# Designing a minibinder against enoyl-CoA hydratase

Target, enoyl-CoA hydratase from Endopterygota: MSSTPNYEFLSVSTPKEHVFHVELNRPDKLNAINYSLFSELKSCFELMSESEDCRIVVLSGAGRFFTAGIDLQDVTQNMVPKVAQVEDVARKAKIFRPFIRLYQDSMSSLEQCRKPVIAAVHSGCIGAGVDLITAADMRFCSKDAYFQVKEVGIH

Starting binder: DDDDDDLERVNVIVFLEDADDRASLLADLFGLIPGDEAKNPELAAFFNLLLNLLLEEDPDDERLRKRRIRREFVRIVLDFGVSVVRFPRRRR

Computed backbone of the complex, before any changes:
């Protein structure tokens, strides 16, 4: 069915008529956002934006954590061999540029989605997770929620 | 950056007072959408207002409507005195 797309790292369901539930679904990795999950978020919210069946999107995380932020190991593993082959800073920057664009496009896809996006945050919301829920229109959290901006701990 | 940057970059998040974990948070939210008053009548009325605005808005102004909803969310949350967690986010 076109109203419930299948993703590897997102879960999409319709718990109520016209309400789409999109869930980060790497609970064994605390929903750390790998390269593919950034792509799926972009694709999913672009699809929701144009879907006639969708009027509201709720975004949450599966399991015990909302998200631990960027999965740095995954995101960088395809870049490390290429970066090691060049010394020039400008050429290294070209290797990172497609990920930077994807990161920005993924966040923008929530912000630019034509339907209202509600972030539902439980437990930890770390780093890129804060960017993600800020891109949503509305934000709700449970008692156990806590937030950490990664600028202090990670560069 | 200028005079109201810190205020303009304050994000609000609504603390659902009887939601202890993921499951109770989602149960509360899906009970409030489409504005049924099962758990929190003030938030149910808020969700009904938002849903009515979305259903009645002219599609030609969807970007303006979405921006208005963001501002109305902050205004209604602060006016209703519901529990909020604020966290500043500043982009340079």
């Amino acid at each position: 069915m076109s109203s419930t797309p299948n993703y590897e790292f997102l879960s999409v369901s319709t718990p109520k008529e016209h309400v789409f539930h999109v869930e980060l679904n790497r609970p064994d990795k605390l929903n750390a956002i790998n390269y593919s999950l950034f792509s799926e978020l972009k694709s999913c919210f672009e699809l929701m934006s144009e879907s006639e069946d969708c009027r509201i999107v709720v975004l949450s995380g599966a399991g015990r954590f909302f998200t631990a932020g960027i999965d740095l190991q995954d995101v960088t593993q395809n870049m490390v061999p290429k970066v090691a082959q060049v010394e020039d800073v400008a050429r290294k920057a070209k290797i990172f540029r497609p990920f930077i664009r994807l990161y920005q496009d993924s966040m923008s896809s929530l912000e630019q989605c034509r339907k209202p996006v509600i972030a539902a945050v439980h437990s930890g919301c770390i780093g890129a997770g804060v960017d993600l829920i800020t891109a949503a229109d509305m934000r709700f959290c449970s008692k156990d929620a806590y937030f950490q901006v990664k600028e202090v701990g990670i560069h | 950056d200028d005079d109201d940057d810190d205020l303009e970059r304050v994000n609000v998040i609504v603390f659902l007072e009887d939601a202890d974990d993921r499951a109770s948070l989602l149960a509360d939210l899906f009970g409030l959408i489409p504005g049924d008053e099962a758990k929190n009548p003030e938030l149910a009325a808020f969700f009904n207002l938002l849903l009515n605005l979305l259903l009645e808005e002219d599609p030609d102004d969807e970007r303006l409507r979405k921006r208005r909803i963001r501002r109305e969310f902050v205004r209604i949350v602060l006016d209703f005195g519901v529990s909020v967690v604020r966290f500043p986010r500043r982009r340079r």

Every structure and binding effect described here is a computational prediction, not a measurement.

## The binder's first strand and flanking helices

Step 1 combined I13T and R22S. Binder I13, in the first strand, had packed against target V121, R139, F140, C141 and F147. R22, in the first helix, had formed a salt bridge with target E23, hydrogen-bonded to the G61 backbone and touched A62 and H122. The pair was predicted to be harmless, and the starting design remained the running best. T13 packed against and hydrogen-bonded to R139, while S22 kept only H122, suggesting that neither original side chain was indispensable.

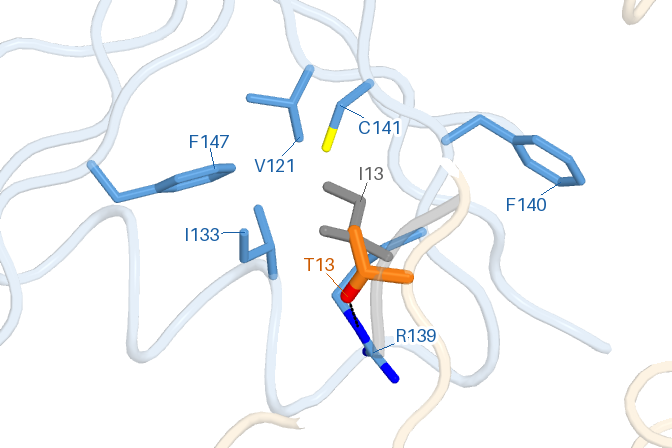
I13T near target V121, R139, F140, C141 and F147, with the old side chain gray, the new one orange and target residues blue. These views use one predicted model apiece and draw its polar contacts as dashes; the text follows the consensus of the predictions, so the two can differ.

Step 2 made F73I in the third helix, where the phenylalanine had rested on target M138 and F140. Predicted affinity fell. I73 held no lasting contact with the target, probably because the shorter, branched side chain could not reach the hydrophobic surface that the ring had covered.

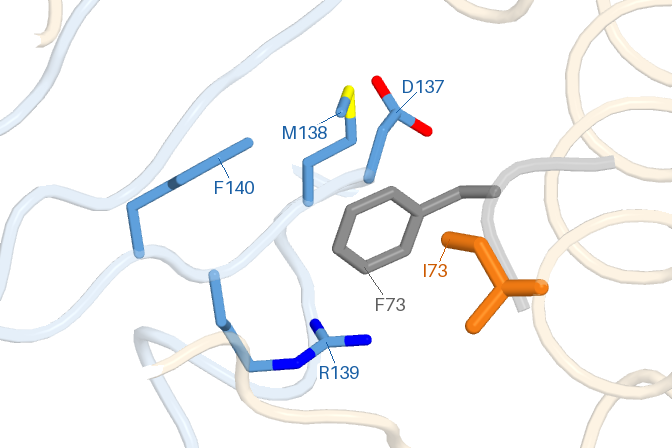
F73I with target D137, M138, R139 and F140.

Step 3 paired A19L with K66E. Loop residue A19 had touched target S142 and shared a backbone hydrogen bond with K143. K66, in the third helix, had formed a salt bridge with target D137 and hydrogen-bonded to the backbones of L110, C113 and K115. The variant was a far poorer predicted binder, and it could not be placed reliably on the target. Glutamate would be expected to repel D137 and cannot donate those hydrogen bonds, although crowding by leucine may also have contributed.

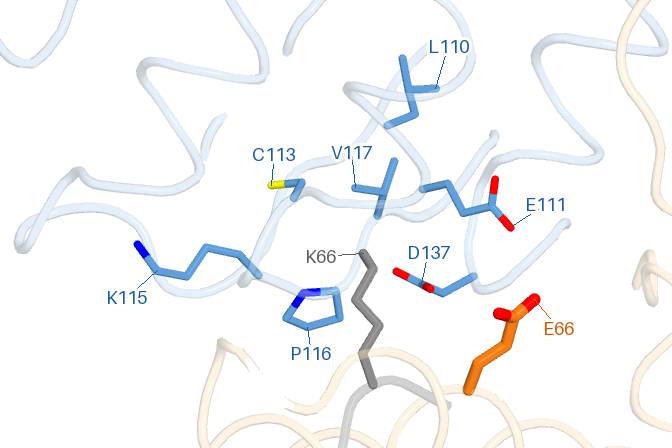
K66E, with the variant overlaid on the earlier pose, near target L110, C113, K115 and D137.

Step 4 introduced E17Y and F73E. Binder E17, in a loop, had only grazed target K143, whereas F73 had lain against M138 and F140. Together the changes were predicted to be very harmful, and no dependable binding arrangement emerged. A charge on that hydrophobic patch was a plausible cause, consistent with step 2, but the tyrosine's share was unknown.

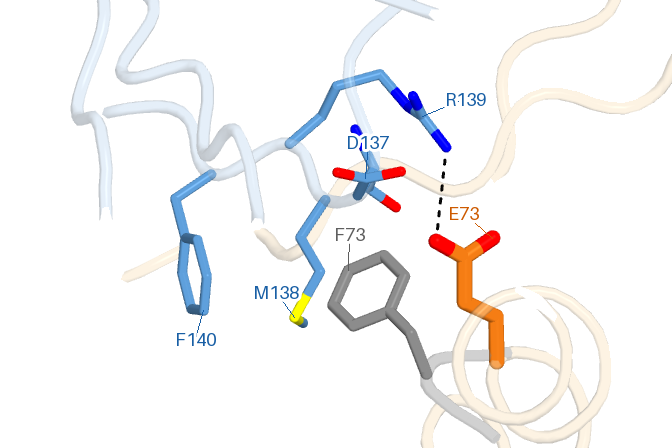
F73E with target D137, M138, R139 and F140.

In step 5, V14Q accompanied R22M. Binder V14 had paired its backbone with target R139 and C141 and packed on F140, while R22 had made its polar links to E23 and G61. This combination was predicted to diminish binding. The binder shifted, with Q14 contacting C141 and K143 and M22 lying against A120 and H122. Disrupted strand pairing may explain the loss, though either change could have caused the shift.

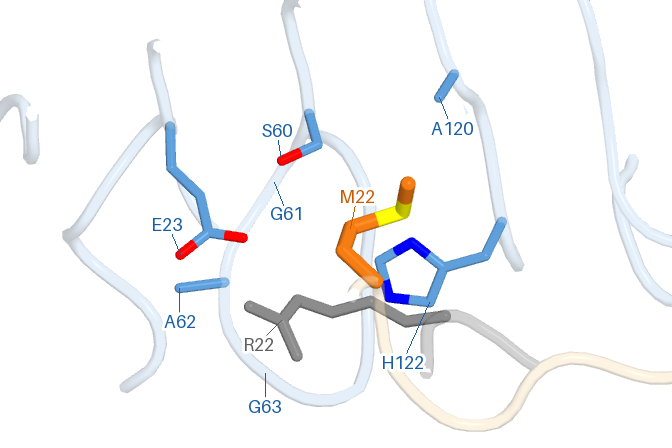
R22M near target E23, G61, A62, A120 and H122.

## Around the first helix

Step 6 made L25F in the first helix, where leucine had nestled among target A120, V121, F140, C141 and S142. Predicted affinity was essentially unchanged, and the change was not kept. F25 retained A120, V121 and F140, so the site appeared to accommodate a larger hydrophobic group without rewarding it.

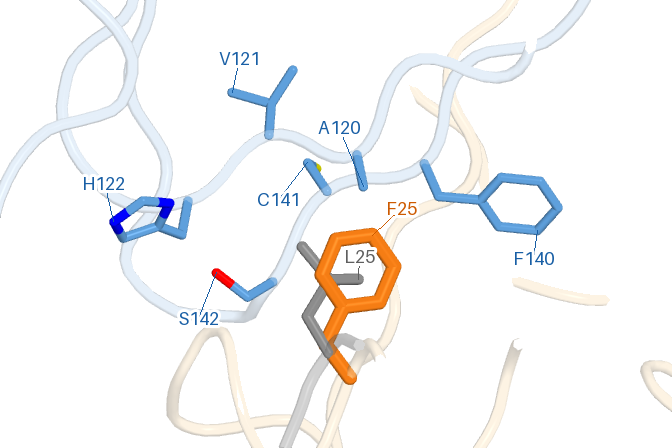
L25F among target A120, V121, F140, C141 and S142.

Step 7 combined A19S and L29A. Binder A19 had sat against target S142 and K143, and L29, in the first helix, had covered A120 and F140. The variant scored below the running best in the predictions. S19 preserved the alanine's contacts, but A29 had no steady partner. Lost hydrophobic packing at position 29 was therefore the likelier cause, although it was not tested alone.

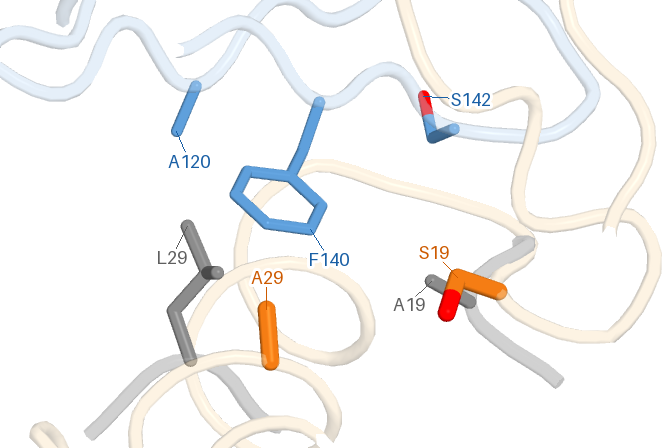
A19S and L29A with target A120, F140 and S142.

Step 8 brought together F15R and E57D. Binder F15, in the first strand, had touched target C141, and loop residue E57 had made no stable contact. The pair was predicted to boost binding, and the variant became the running best. R15 lay along C141, S142 and K143, while D57 brushed target R55. Elsewhere, binder N11 gained a hydrogen bond to target T134, and binder L54 a backbone hydrogen bond with R55. A long polar side chain may have suited this strand position, but the benefit could not be assigned to either change.

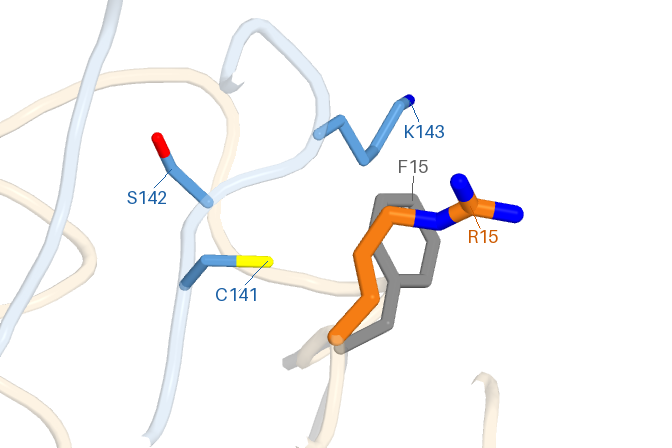
F15R with target C141, S142 and K143.

Step 9 made L25V, replacing the leucine that spanned target A120, V121 and F140 through S142. The change was predicted to be harmful. V25 reached only A120 and S142. Unlike phenylalanine, valine was apparently too short to hold V121 and F140.

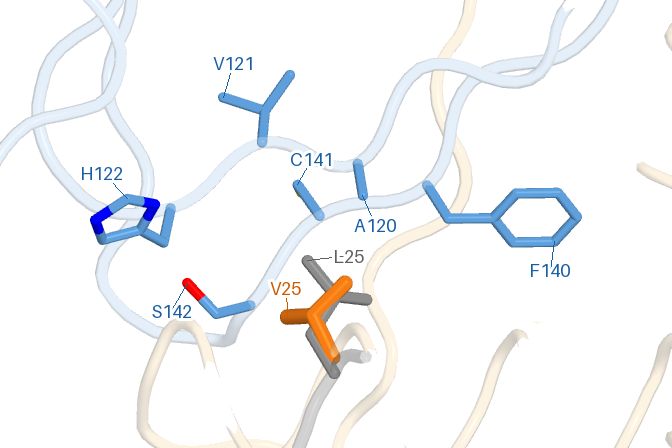
L25V among target A120, V121, F140, C141 and S142.

Step 10 tested R22I, removing the arginine that contacted target E23, G61 and H122. Predicted affinity dropped. The binder moved, I22 settled against A120, C141 and S142, and binder A19 and D20 lost their links to target K143. Since serine had been tolerated in step 1, the trouble may have been a hydrophobic side chain favoring another arrangement, more than the missing salt bridge.

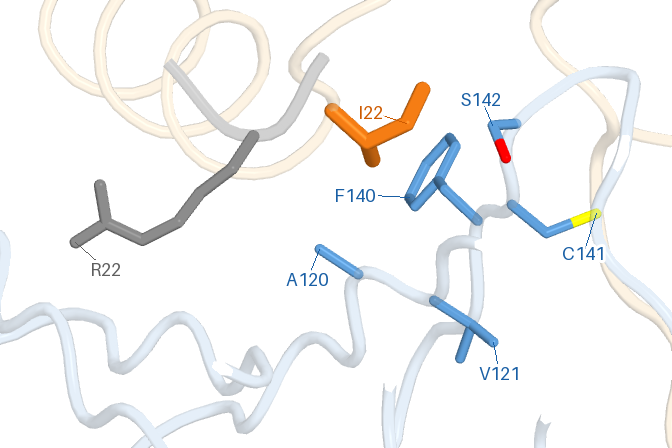
R22I, with the old binder overlaid on the new pose, near target A120, V121, F140, C141 and S142.

## The third helix and the rim of the interface

Step 11 made I69P in the third helix, where isoleucine had packed on target M138. The result was a much poorer predicted binder. P69 had no persistent target contact, and binder F46 also lost its contact with M138. Proline lacks the backbone hydrogen that a helix needs, so it probably distorted the segment carrying K66, R70 and F73.

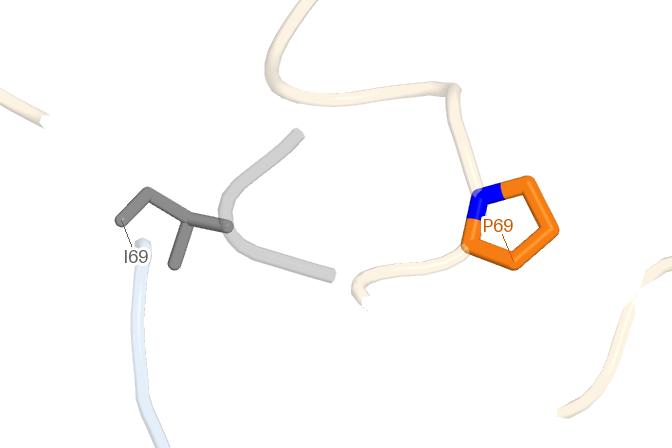
I69P, with the old binder overlaid on the new pose and no target residue near enough to be drawn.

Step 12 paired L25I with R63H. Binder L25 had occupied the site around target A120, V121 and F140, and R63, in the third helix, had sat near the like-charged target R114. The pair was predicted to diminish binding. H63 made no steady contact, and I25 kept A120, C141 and S142 but lost V121 and F140. The resemblance to valine suggested that branching next to the backbone fitted position 25 poorly, although R63H may have played a part.

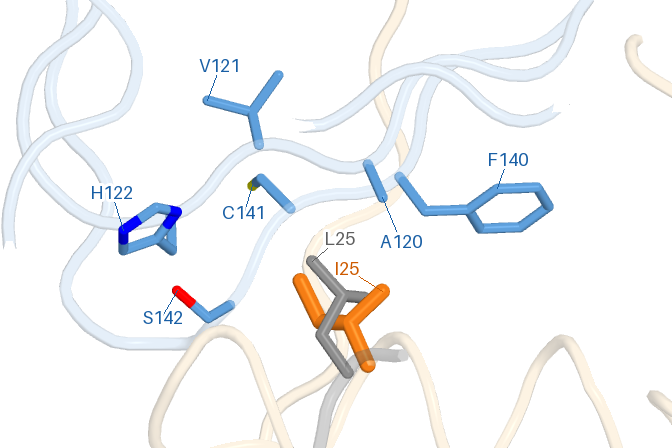
L25I among target A120, V121, F140, C141 and S142.

Step 13 made P34G in the first helix, at a proline with no lasting target contact. Predicted affinity rose, and the change joined F15R and E57D in the running best. G34 only skimmed target K16, and binder F30 lost a backbone hydrogen bond to that residue. The contacts did not explain the gain, though removing proline might have eased backbone strain.

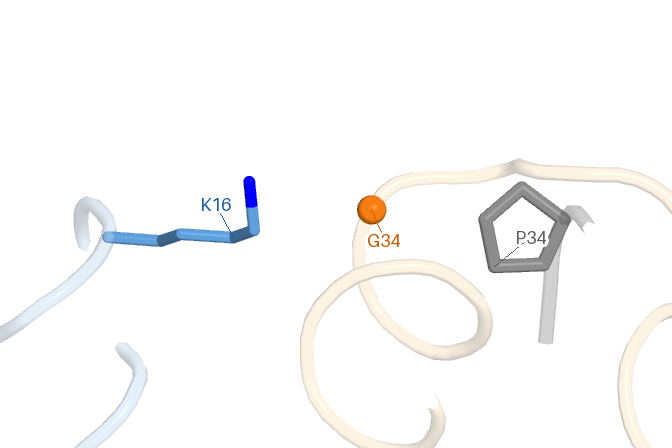
P34G, with the old binder overlaid on the new pose, beside target K16.

Step 14 combined I13T with E56K. Binder I13 had contacted target V121, R139 through C141, and F147, while loop residue E56 had no regular partner. The changes were predicted to be harmless but brought no gain, and they were not carried forward. T13 kept R139, F140 and C141, and K56 stayed unengaged. As in step 1, threonine seemed an adequate substitute, perhaps because it shares isoleucine's preference for strands.

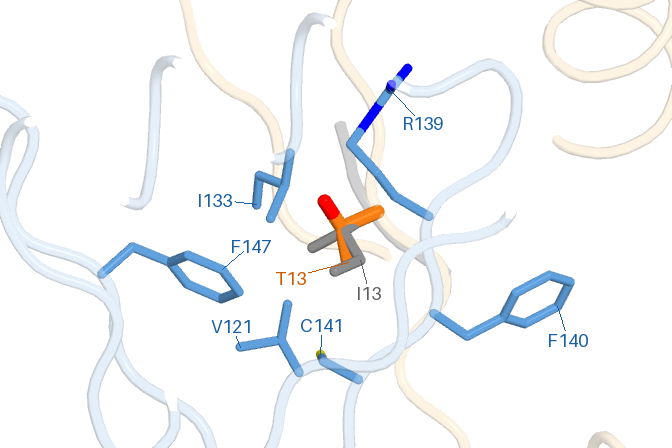
I13T near target V121, R139, F140, C141 and F147.

Step 15 paired R22I with N52E. Binder R22 had engaged target E23, G61 and H122, and N52, in the second helix, had made no consistent contact. In the predictions, this variant scored below the running best. I22 touched only H122, E52 found no partner, and binder R90 lost its hydrogen bond to the target V149 backbone. The result agreed with step 10 in suggesting that isoleucine suited this polar site poorly, although N52E may have contributed.

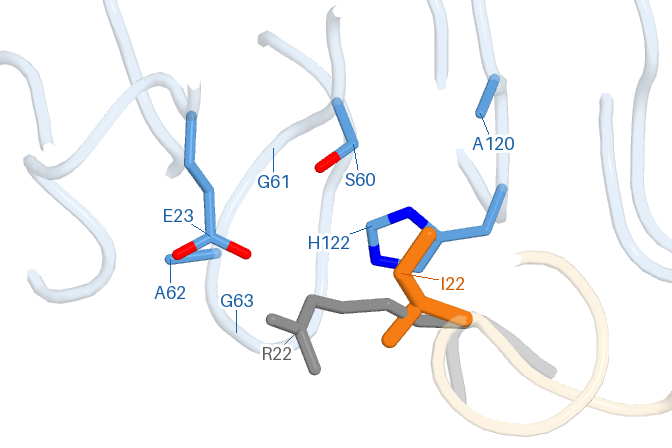
R22I near target E23, G61, A62, A120 and H122.

## The whole interface

The best design came from step 13 and carried F15R, E57D and P34G. It was a far better predicted binder than the starting design, and its interface was modelled with confidence.

Final binder: DDDDDDLERVNVIVRLEDADDRASLLADLFGLIGGDEAKNPELAAFFNLLLNLLLEDDPDDERLRKRRIRREFVRIVLDFGVSVVRFPRRRR

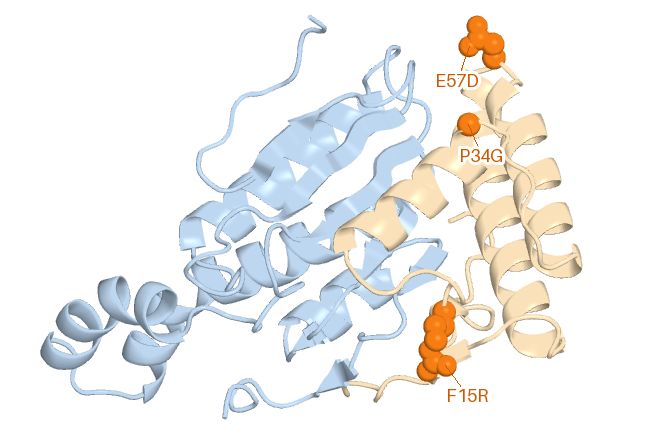
The final complex, with the target pale blue, the binder pale orange and side chains that differ from the start as orange spheres.

The predictions favored a binder that paired its backbone with the target's R139 to C141 strand, through V14 and L16, and surrounded target M138 and F140 with hydrophobic side chains. Binder position 25 needed the reach of leucine or phenylalanine, position 73 did best with its aromatic ring, and designs retaining L29 and I69 were preferred. Position 13 accepted isoleucine or threonine.

Polar groups were favored around this core. Binder K66 and R70 met target D137, and R22 met target E23, although serine was tolerated at 22 alongside I13T. The best design also had R15 with D57, and glycine in place of proline at 34. Untested contacts included binder F30 against target V19 and V58, and binder R90 with target D131 and E151.

The predictions argued against valine or isoleucine at binder position 25, isoleucine at 22 or 73, and proline within the third helix. From paired changes only, they also cautioned against acidic residues at 66 or 73, methionine at 22, glutamine at 14 and alanine at 29.